Designing a minibinder against a DUF3870 domain

A tyrosine on a target strand sits in the middle of this binding site, with an aspartate right beside it in the chain and nonpolar loop residues nearby. The target is a DUF3870 domain-containing protein from Eubacteriales, and the sequence may be just one domain of it. The binder is a helical minibinder of 91 residues. All structures here are modelled, so read every effect on binding as a prediction rather than a measurement.

Target sequence: MIRSASQRAKGAGGYMSDFPSGAICVVGLAKVANQNPIHSVHRALAGSFIVDPSSGLVYDVQFDTVCQITSDFLASLLIGLSLHTDLEEMISRVQSRYFGDSRRAITVILRDVAARLRECQGGGYN

Starting binder sequence: RERERERERERQEFFRQLVRLSQKILDRGAINYRNERRIDRLGLRIVFSDDEEEIESTLADLKDIQINGEDGRDIFREILRAIRSFLRRFR

Structure prediction before any mutation:
Amino acid sequence: MIRSASQRAKGAGGYMSDFPSGAICVVGLAKVANQNPIHSVHRALAGSFIVDPSSGLVYDVQFDTVCQITSDFLASLLIGLSLHTDLEEMISRVQSRYFGDSRRAITVILRDVAARLRECQGGGYN
Amino acid sequence: RERERERERERQEFFRQLVRLSQKILDRGAINYRNERRIDRLGLRIVFSDDEEEIESTLADLKDIQINGEDGRDIFREILRAIRSFLRRFR
């Protein structure tokens, strides 16, 4: 345990592997509607997905929403579903249960992450 | 090699089952979403760990999660029984 991992977190309590071996992180980005047109600054929402690349199973996900409770709620809709087979169900859950300004951005992120994951499984540019 | 891939699929399918059960507890209003997510995270650790000490510590944390109502506690006991059965079979 101690030998291979950084010991930086040891003093804050024990640390364990959070995710299965072979899990990958796929990050999606999407622009969020700017509610103050005078500032014309693009605001981006990021979603980081920890997934099994073969099955598309989502082990965890976090969005960089302002409130952590929002990210936790969105995660509860998505964990346990597959980006390969359940994408439309994920989108349906978000659209029916989340009514925030970033609702469309989350849908874009889901489609983007699913597409990136399938390209990884496709192997190459044959 | 093929046995390793089949064991991995079994772990993944069991994790899906645990998430479905925790969702049932949430849907009955017996836990909040934070605790539903904690059940999922602790379940993930138990299912994929090869470290007996980690499994036992994680099980203790899982058993401490507050579940409201008899209906919710029944489903939670189903989760705990499923985990015990999986660990016995899967070893």

The binder's first helix meets the target through Gln12, Phe15, Arg16, Val19 and Gln23, and its second through Tyr33, Arg37, Arg41, Leu44, Arg45 and Phe48. Substitutions are always in the binder. Each variant is made from, and compared with, the current lead, which at first is the starting design.

What happens when Phe15 goes to Met, Gln23 to Pro and Tyr33 to Trp? The variant ranks far lower, and no reliable complex emerges. In the current lead, Phe15 lies against target Tyr59 and Ile79, Gln23 hydrogen-bonds to the backbone of target Ser76, and Tyr33 rests on target Phe73. Proline cannot reproduce that bond and may disrupt the first helix, though the other substitutions could also contribute.

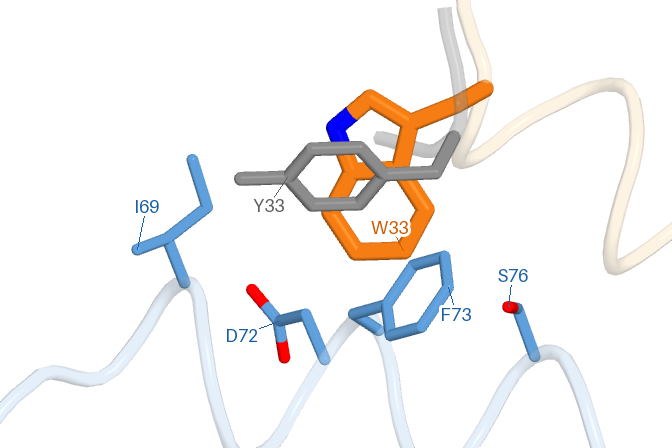
Tyr33 to Trp near target Asp72, Phe73 and Ser76, with the old side chain gray, the new one orange and target residues blue. Dashes in these pictures mark polar contacts in a single prediction; the discussion ignores those that don't recur across predictions.

How does the design fare with Gln23 to Val and Leu44 to Ile? The pair is computed to be highly unfavorable, leaving the binder's placement uncertain. Valine has no side-chain group to bond with target Ser76. Leu44 nestles among target Phe19, Pro20 and Tyr59, and isoleucine, although equal in size, branches nearer the backbone and may fit differently.

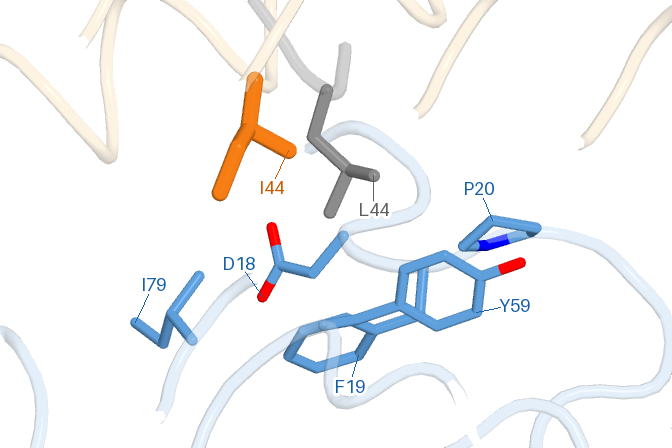
Leu44 to Ile, overlaid on the current lead's pose, near target Phe19, Pro20 and Tyr59.

What about Phe15 to Ile, Arg37 to Phe and Leu44 to Lys? Again the design ranks much lower, without a trustworthy binding arrangement. Arg37 forms salt bridges with target Asp60 and Asp72, hydrogen-bonds to the backbone of Val61 and leans on Ala75. Phenylalanine can supply none of those polar links. Meanwhile, position 15 loses its ring and position 44 brings a charge to a nonpolar patch.

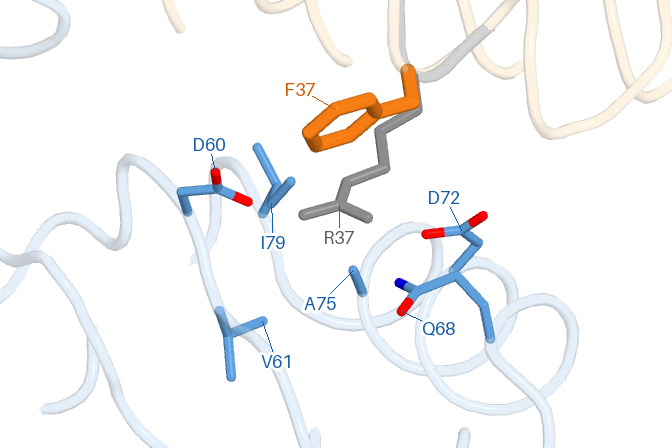
Arg37 to Phe, overlaid on the current lead's pose, near target Asp60, Val61 and Asp72.

Where do Gln12 to Ile and Arg41 to Asp take the design? The modelled interface deteriorates sharply, and the binder finds no well-defined position. Gln12 lies along target Leu57 and hydrogen-bonds to Asp52 and Tyr59, which isoleucine's side chain cannot do. Arg41 pairs with target Asp60, so an aspartate there would probably turn attraction into repulsion.

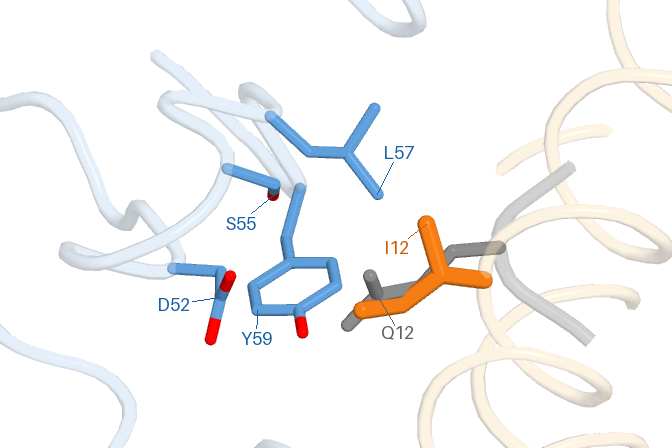
Gln12 to Ile beside target Asp52, Leu57 and Tyr59.

What follows from Phe15 to Asp and Phe48 to Tyr? This variant is predicted to bind far more weakly, with no dependable model of the complex. Both original rings touch target Tyr59, with Phe15 also reaching target Ile79 and Phe48 reaching target Pro20. Burying aspartate's charge seems costlier than adding tyrosine's hydroxyl, but the two are not tested separately.

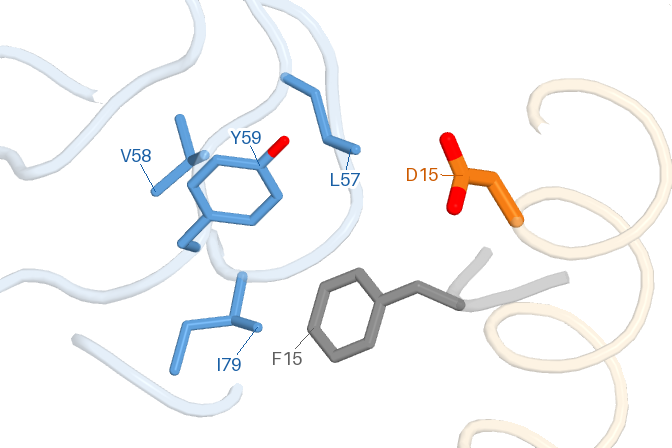
Phe15 to Asp, overlaid on the current lead's pose, near target Leu57, Tyr59 and Ile79.

What is the effect of Asp40 to Lys and Phe48 to Met, both in the second helix? The variant ranks far higher and becomes the current lead. Asp40 only grazes target Ile79, whereas lysine's longer chain settles against it. Its positive charge may also suit a site containing Asp60 and Asp72. Met48 keeps target Pro20 but gives up Tyr59. Elsewhere, Arg37 gains a hydrogen bond to target Gln62 and Arg41 contacts target Asp18, while Gln23 loses its bond to target Ser76 and Leu44 leaves target Pro20. Lys40 is the more plausible source of the gain, although it is not isolated.

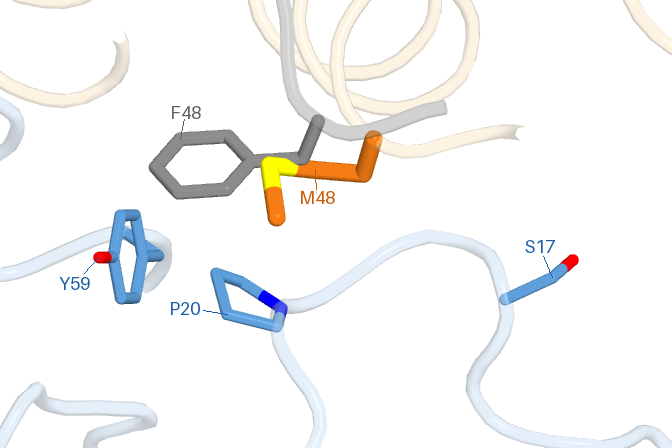
Phe48 to Met beside target Ser17, Pro20 and Tyr59.

With Lys40 and Met48 carried forward, what do Gln12 to Met and Tyr33 to Trp do? They are computed to be strongly unfavorable, and the docking becomes unreliable. In the current lead, Gln12 bonds to target Asp52, Ser55 and Tyr59, a polar role that methionine is poorly equipped for. Tyr33 fits against target Asp72, Phe73 and Ser76, where tryptophan may be too bulky.

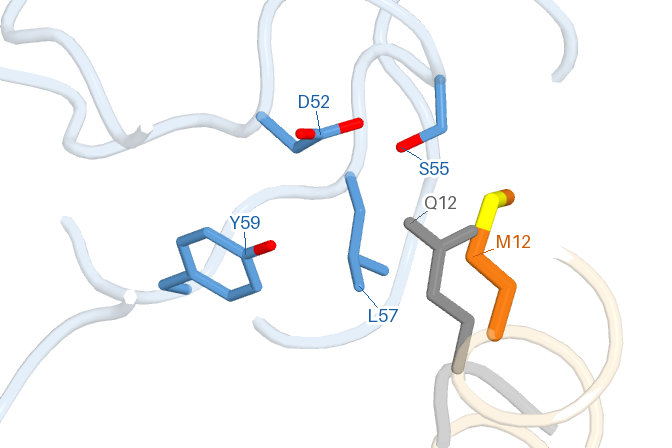
Gln12 to Met beside target Asp52, Ser55, Leu57 and Tyr59.

How do Gln12 to Glu, Tyr33 to Val and Glu53 to Tyr compare? The modelled interaction gets much weaker. Glu12 still touches target Leu57, but it loses glutamine's hydrogen bonds and places a negative charge near target Asp52, even as the binder's Glu8 ceases to crowd that aspartate. Val33 retains target Asp72 and Phe73 but not Ser76, and Arg41 loses target Asp18. Position 53, in the third helix, has no lasting target contact either way. The change at 12 offers the clearest explanation.

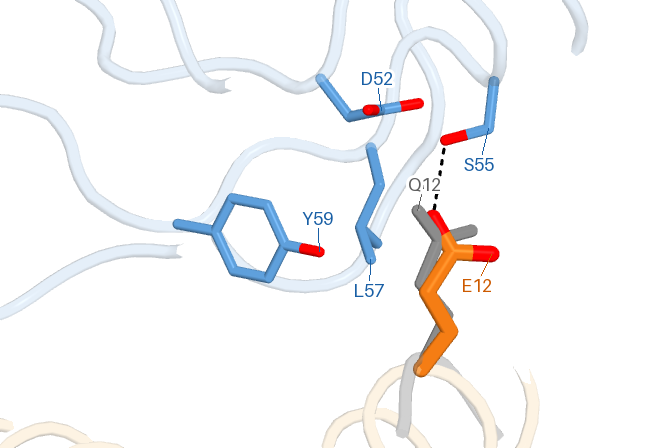
Gln12 to Glu beside target Asp52, Ser55 and Tyr59.

What comes of Tyr33 to Lys, Leu44 to Ala and Arg45 to Ala? The design falls far lower in the ranking, and its binding geometry is unresolved. Lysine removes the ring beside target Phe73. The alanines are probably too short to replace Leu44 against target Phe19 and Tyr59, or Arg45 in its salt bridge with target Asp18.

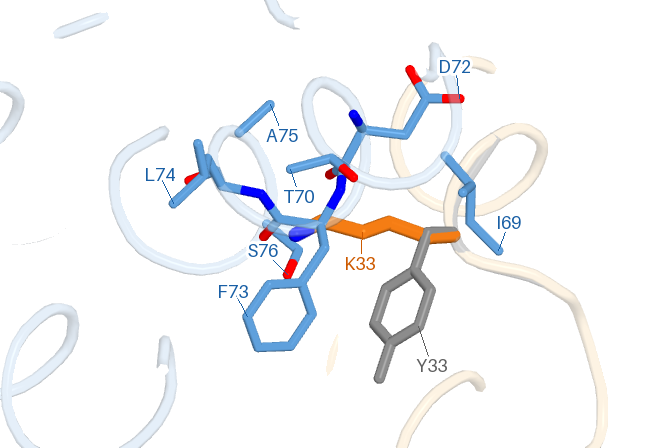
Tyr33 to Lys, overlaid on the current lead's pose, near target Asp72, Phe73 and Ser76.

And Glu8 to Val, Phe15 to Trp and Leu44 to Phe? Binding is predicted to be far weaker, and no convincing complex forms. Valine removes a negative charge near target Asp52, which should help in principle. However, Phe15, against target Leu57, Tyr59 and Ile79, and Leu44, against target Phe19 and Tyr59, both grow larger. The space around that tyrosine may not accommodate them.

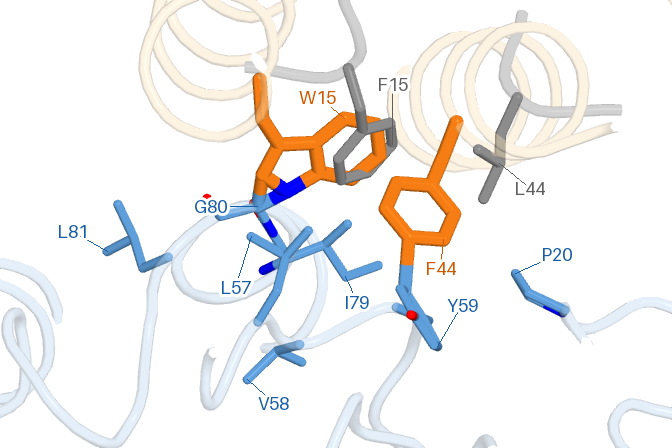
Phe15 to Trp and Leu44 to Phe around target Pro20, Leu57, Tyr59 and Ile79.

How does the first helix respond to Glu8 to Lys, Phe15 to Tyr and Arg16 to Gln? The variant ranks lower. Lys8 replaces the like-charge approach to target Asp52 with a salt bridge and bonds to Ser54. Gln16 engages target Leu57 and the backbone of Gly80, which Arg16 only brushes, and Leu44 regains target Pro20. Yet Tyr15 keeps target Leu57 while losing Tyr59 and Ile79, and Gln12 loses its bond to target Tyr59. These central losses appear to outweigh the gains.

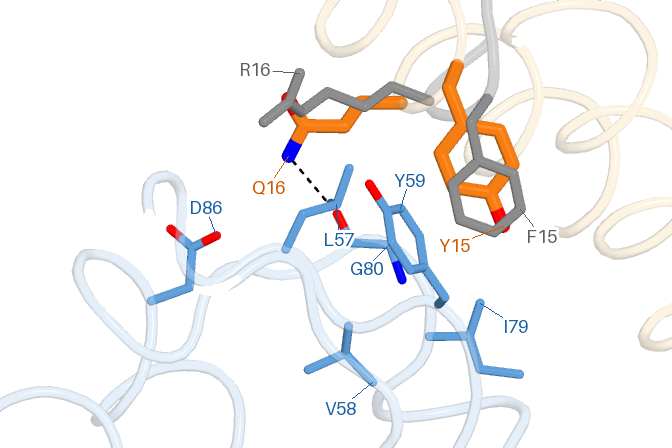
Phe15 to Tyr and Arg16 to Gln near target Leu57, Tyr59, Ile79 and Gly80.

What results from Lys40 to Pro and Arg41 to His? The modelled interface deteriorates. Pro40 no longer reaches target Ile79 and may strain the second helix. His41 touches target Asp60 and bonds to the backbone of Tyr59, but lacks arginine's salt bridge and its contact with Asp18. Gln23 recovers its bond to target Ser76, while Arg37 loses target Gln62. Giving up two positive charges near the target's aspartates is a likely cost.

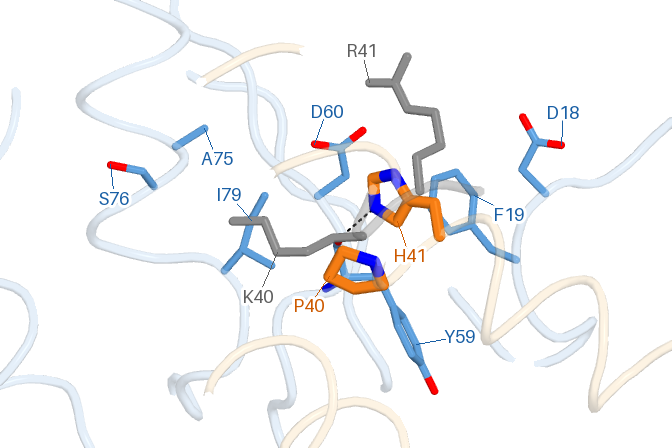
Lys40 to Pro and Arg41 to His near target Asp18, Tyr59, Asp60 and Ile79.

How do Phe15 to His, Leu26 to Val and Arg37 to Glu turn out? The combination ranks far lower and cannot be placed reliably on the target. Glu37 would present a negative charge where arginine bridges target Asp60 and Asp72. Histidine makes position 15 more polar beside target Tyr59 and Ile79. Leu26 only skims target Ser76, so its replacement may matter less.

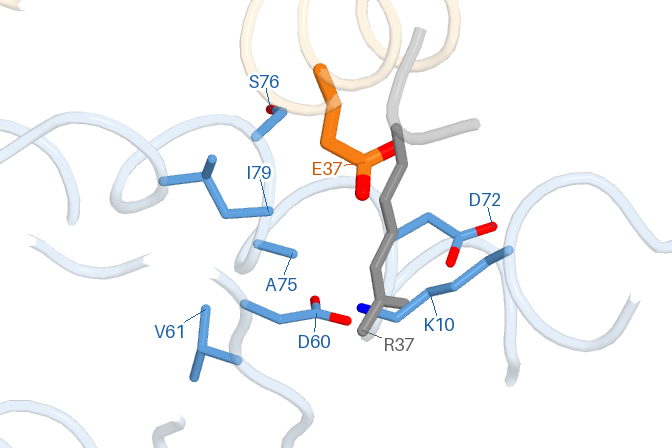
Arg37 to Glu near target Asp60, Val61 and Asp72.

What happens with Glu8 to Leu, Glu36 to Asn and Met48 to Phe? This variant is predicted to bind more tightly and takes over as the current lead. Leu8 makes only slight contact with target Asp52 and Tyr59, but removes the like-charge approach. Asn36, like the glutamate before it, just brushes target Ser76. Phe48 again spans target Pro20 and Tyr59. Gln23 regains target Ser76 and Leu44 regains target Pro20, although Gln12 loses target Ser55 and Arg41 loses its contact with target Asp18. Less negative charge and the restored ring could both contribute.

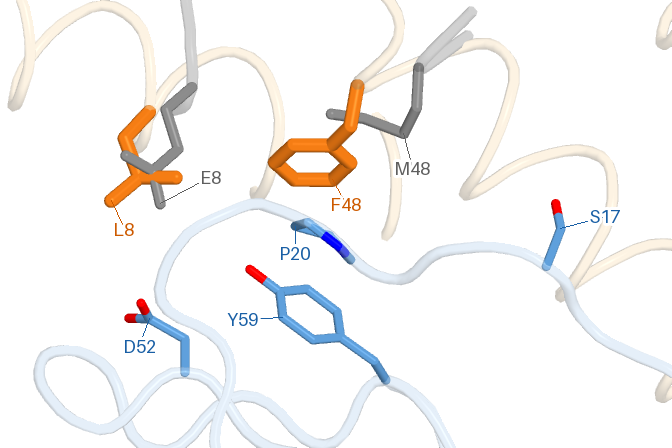
Met48 to Phe and Glu8 to Leu near target Pro20, Asp52 and Tyr59.

Starting from Leu8, Asn36, Lys40 and Phe48, what do Phe15 to Tyr, Gln23 to Ser and Leu44 to Gln bring? The modelled interaction gets far weaker. Tyr15 makes only glancing contact with target Leu57, Tyr59 and Ile79, echoing its earlier loss of packing. Ser23 drops the bond to target Ser76, presumably because it is too short. Gln44 retains target Pro20 and Tyr59 and bonds to the latter's backbone, but loses Phe19. That new bond apparently cannot make up for the losses.

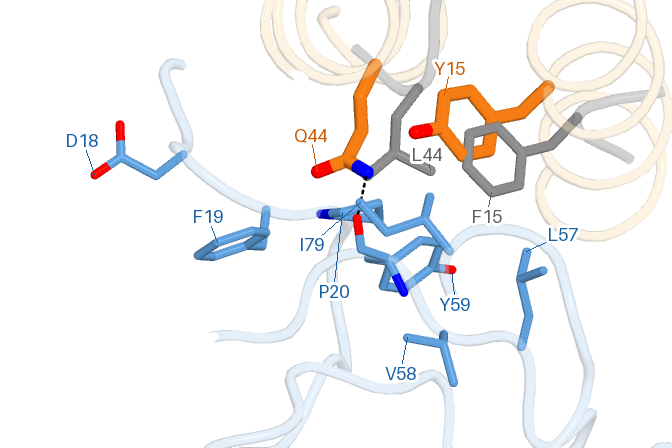
Leu44 to Gln and Phe15 to Tyr near target Phe19, Pro20, Tyr59 and Ile79.

What do Arg5 to Pro and Arg37 to Gln do to the design? They are computed to be unfavorable. Pro5 loses arginine's marginal contact with target Ser54. Gln37 merely touches target Asp72, giving up the salt bridges, the bonds to Val61 and Gln62 and the contact with Ala75. Val19 also loses target Gly80. The loss of the Arg37 network is the likelier cause, though proline could disturb the first helix.

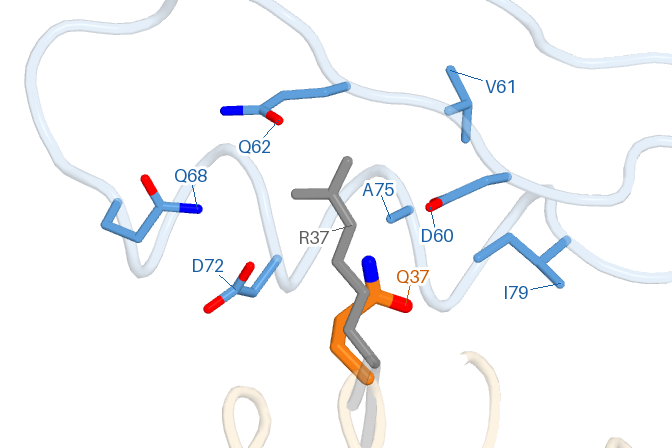
Arg37 to Gln near target Asp60, Val61, Gln62 and Asp72.

The best design overall carries Glu8 to Leu, Glu36 to Asn and Asp40 to Lys, with Phe48 back as it began. It ranks far higher than the start, and its interface is predicted with confidence.

Final binder sequence: RERERERLRERQEFFRQLVRLSQKILDRGAINYRNNRRIKRLGLRIVFSDDEEEIESTLADLKDIQINGEDGRDIFREILRAIRSFLRRFR

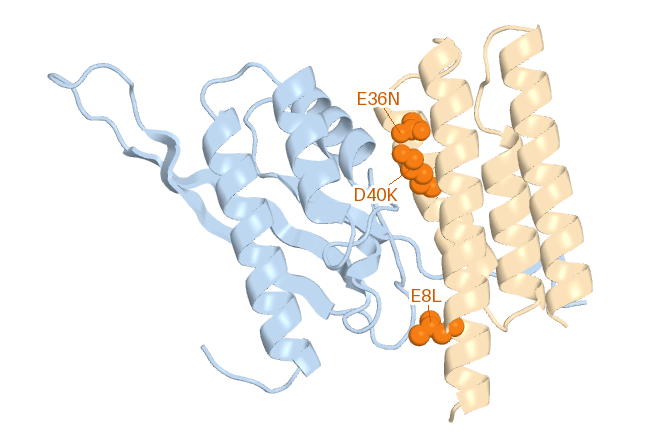
The final complex, with the target pale blue, the binder pale orange and side chains that differ from the start as orange spheres.

What does this target want from a binder? Because the substitutions come in groups, preferences at single positions are inferences. The predictions favor a closely fitted nonpolar cluster around target Tyr59, Phe19, Pro20 and Ile79, supplied by the binder's Phe15, Val19, Leu44 and Phe48. They also favor positive side chains on the second helix: Arg37 bridging target Asp60 and Asp72, Arg41 paired with target Asp60, and Lys40 lying against target Ile79. Around these, the models favor a neutral amide at 12 for target Asp52 and Tyr59, and tyrosine at 33 against target Phe73. Gln23 adds a bond to target Ser76, though a design can rank higher without it.

The predictions argue against negative charge facing the target's aspartates, as at binder positions 8, 12, 37 and 41, against proline in the contacting helices, and against changing the size, shape or polarity of Phe15 and Leu44.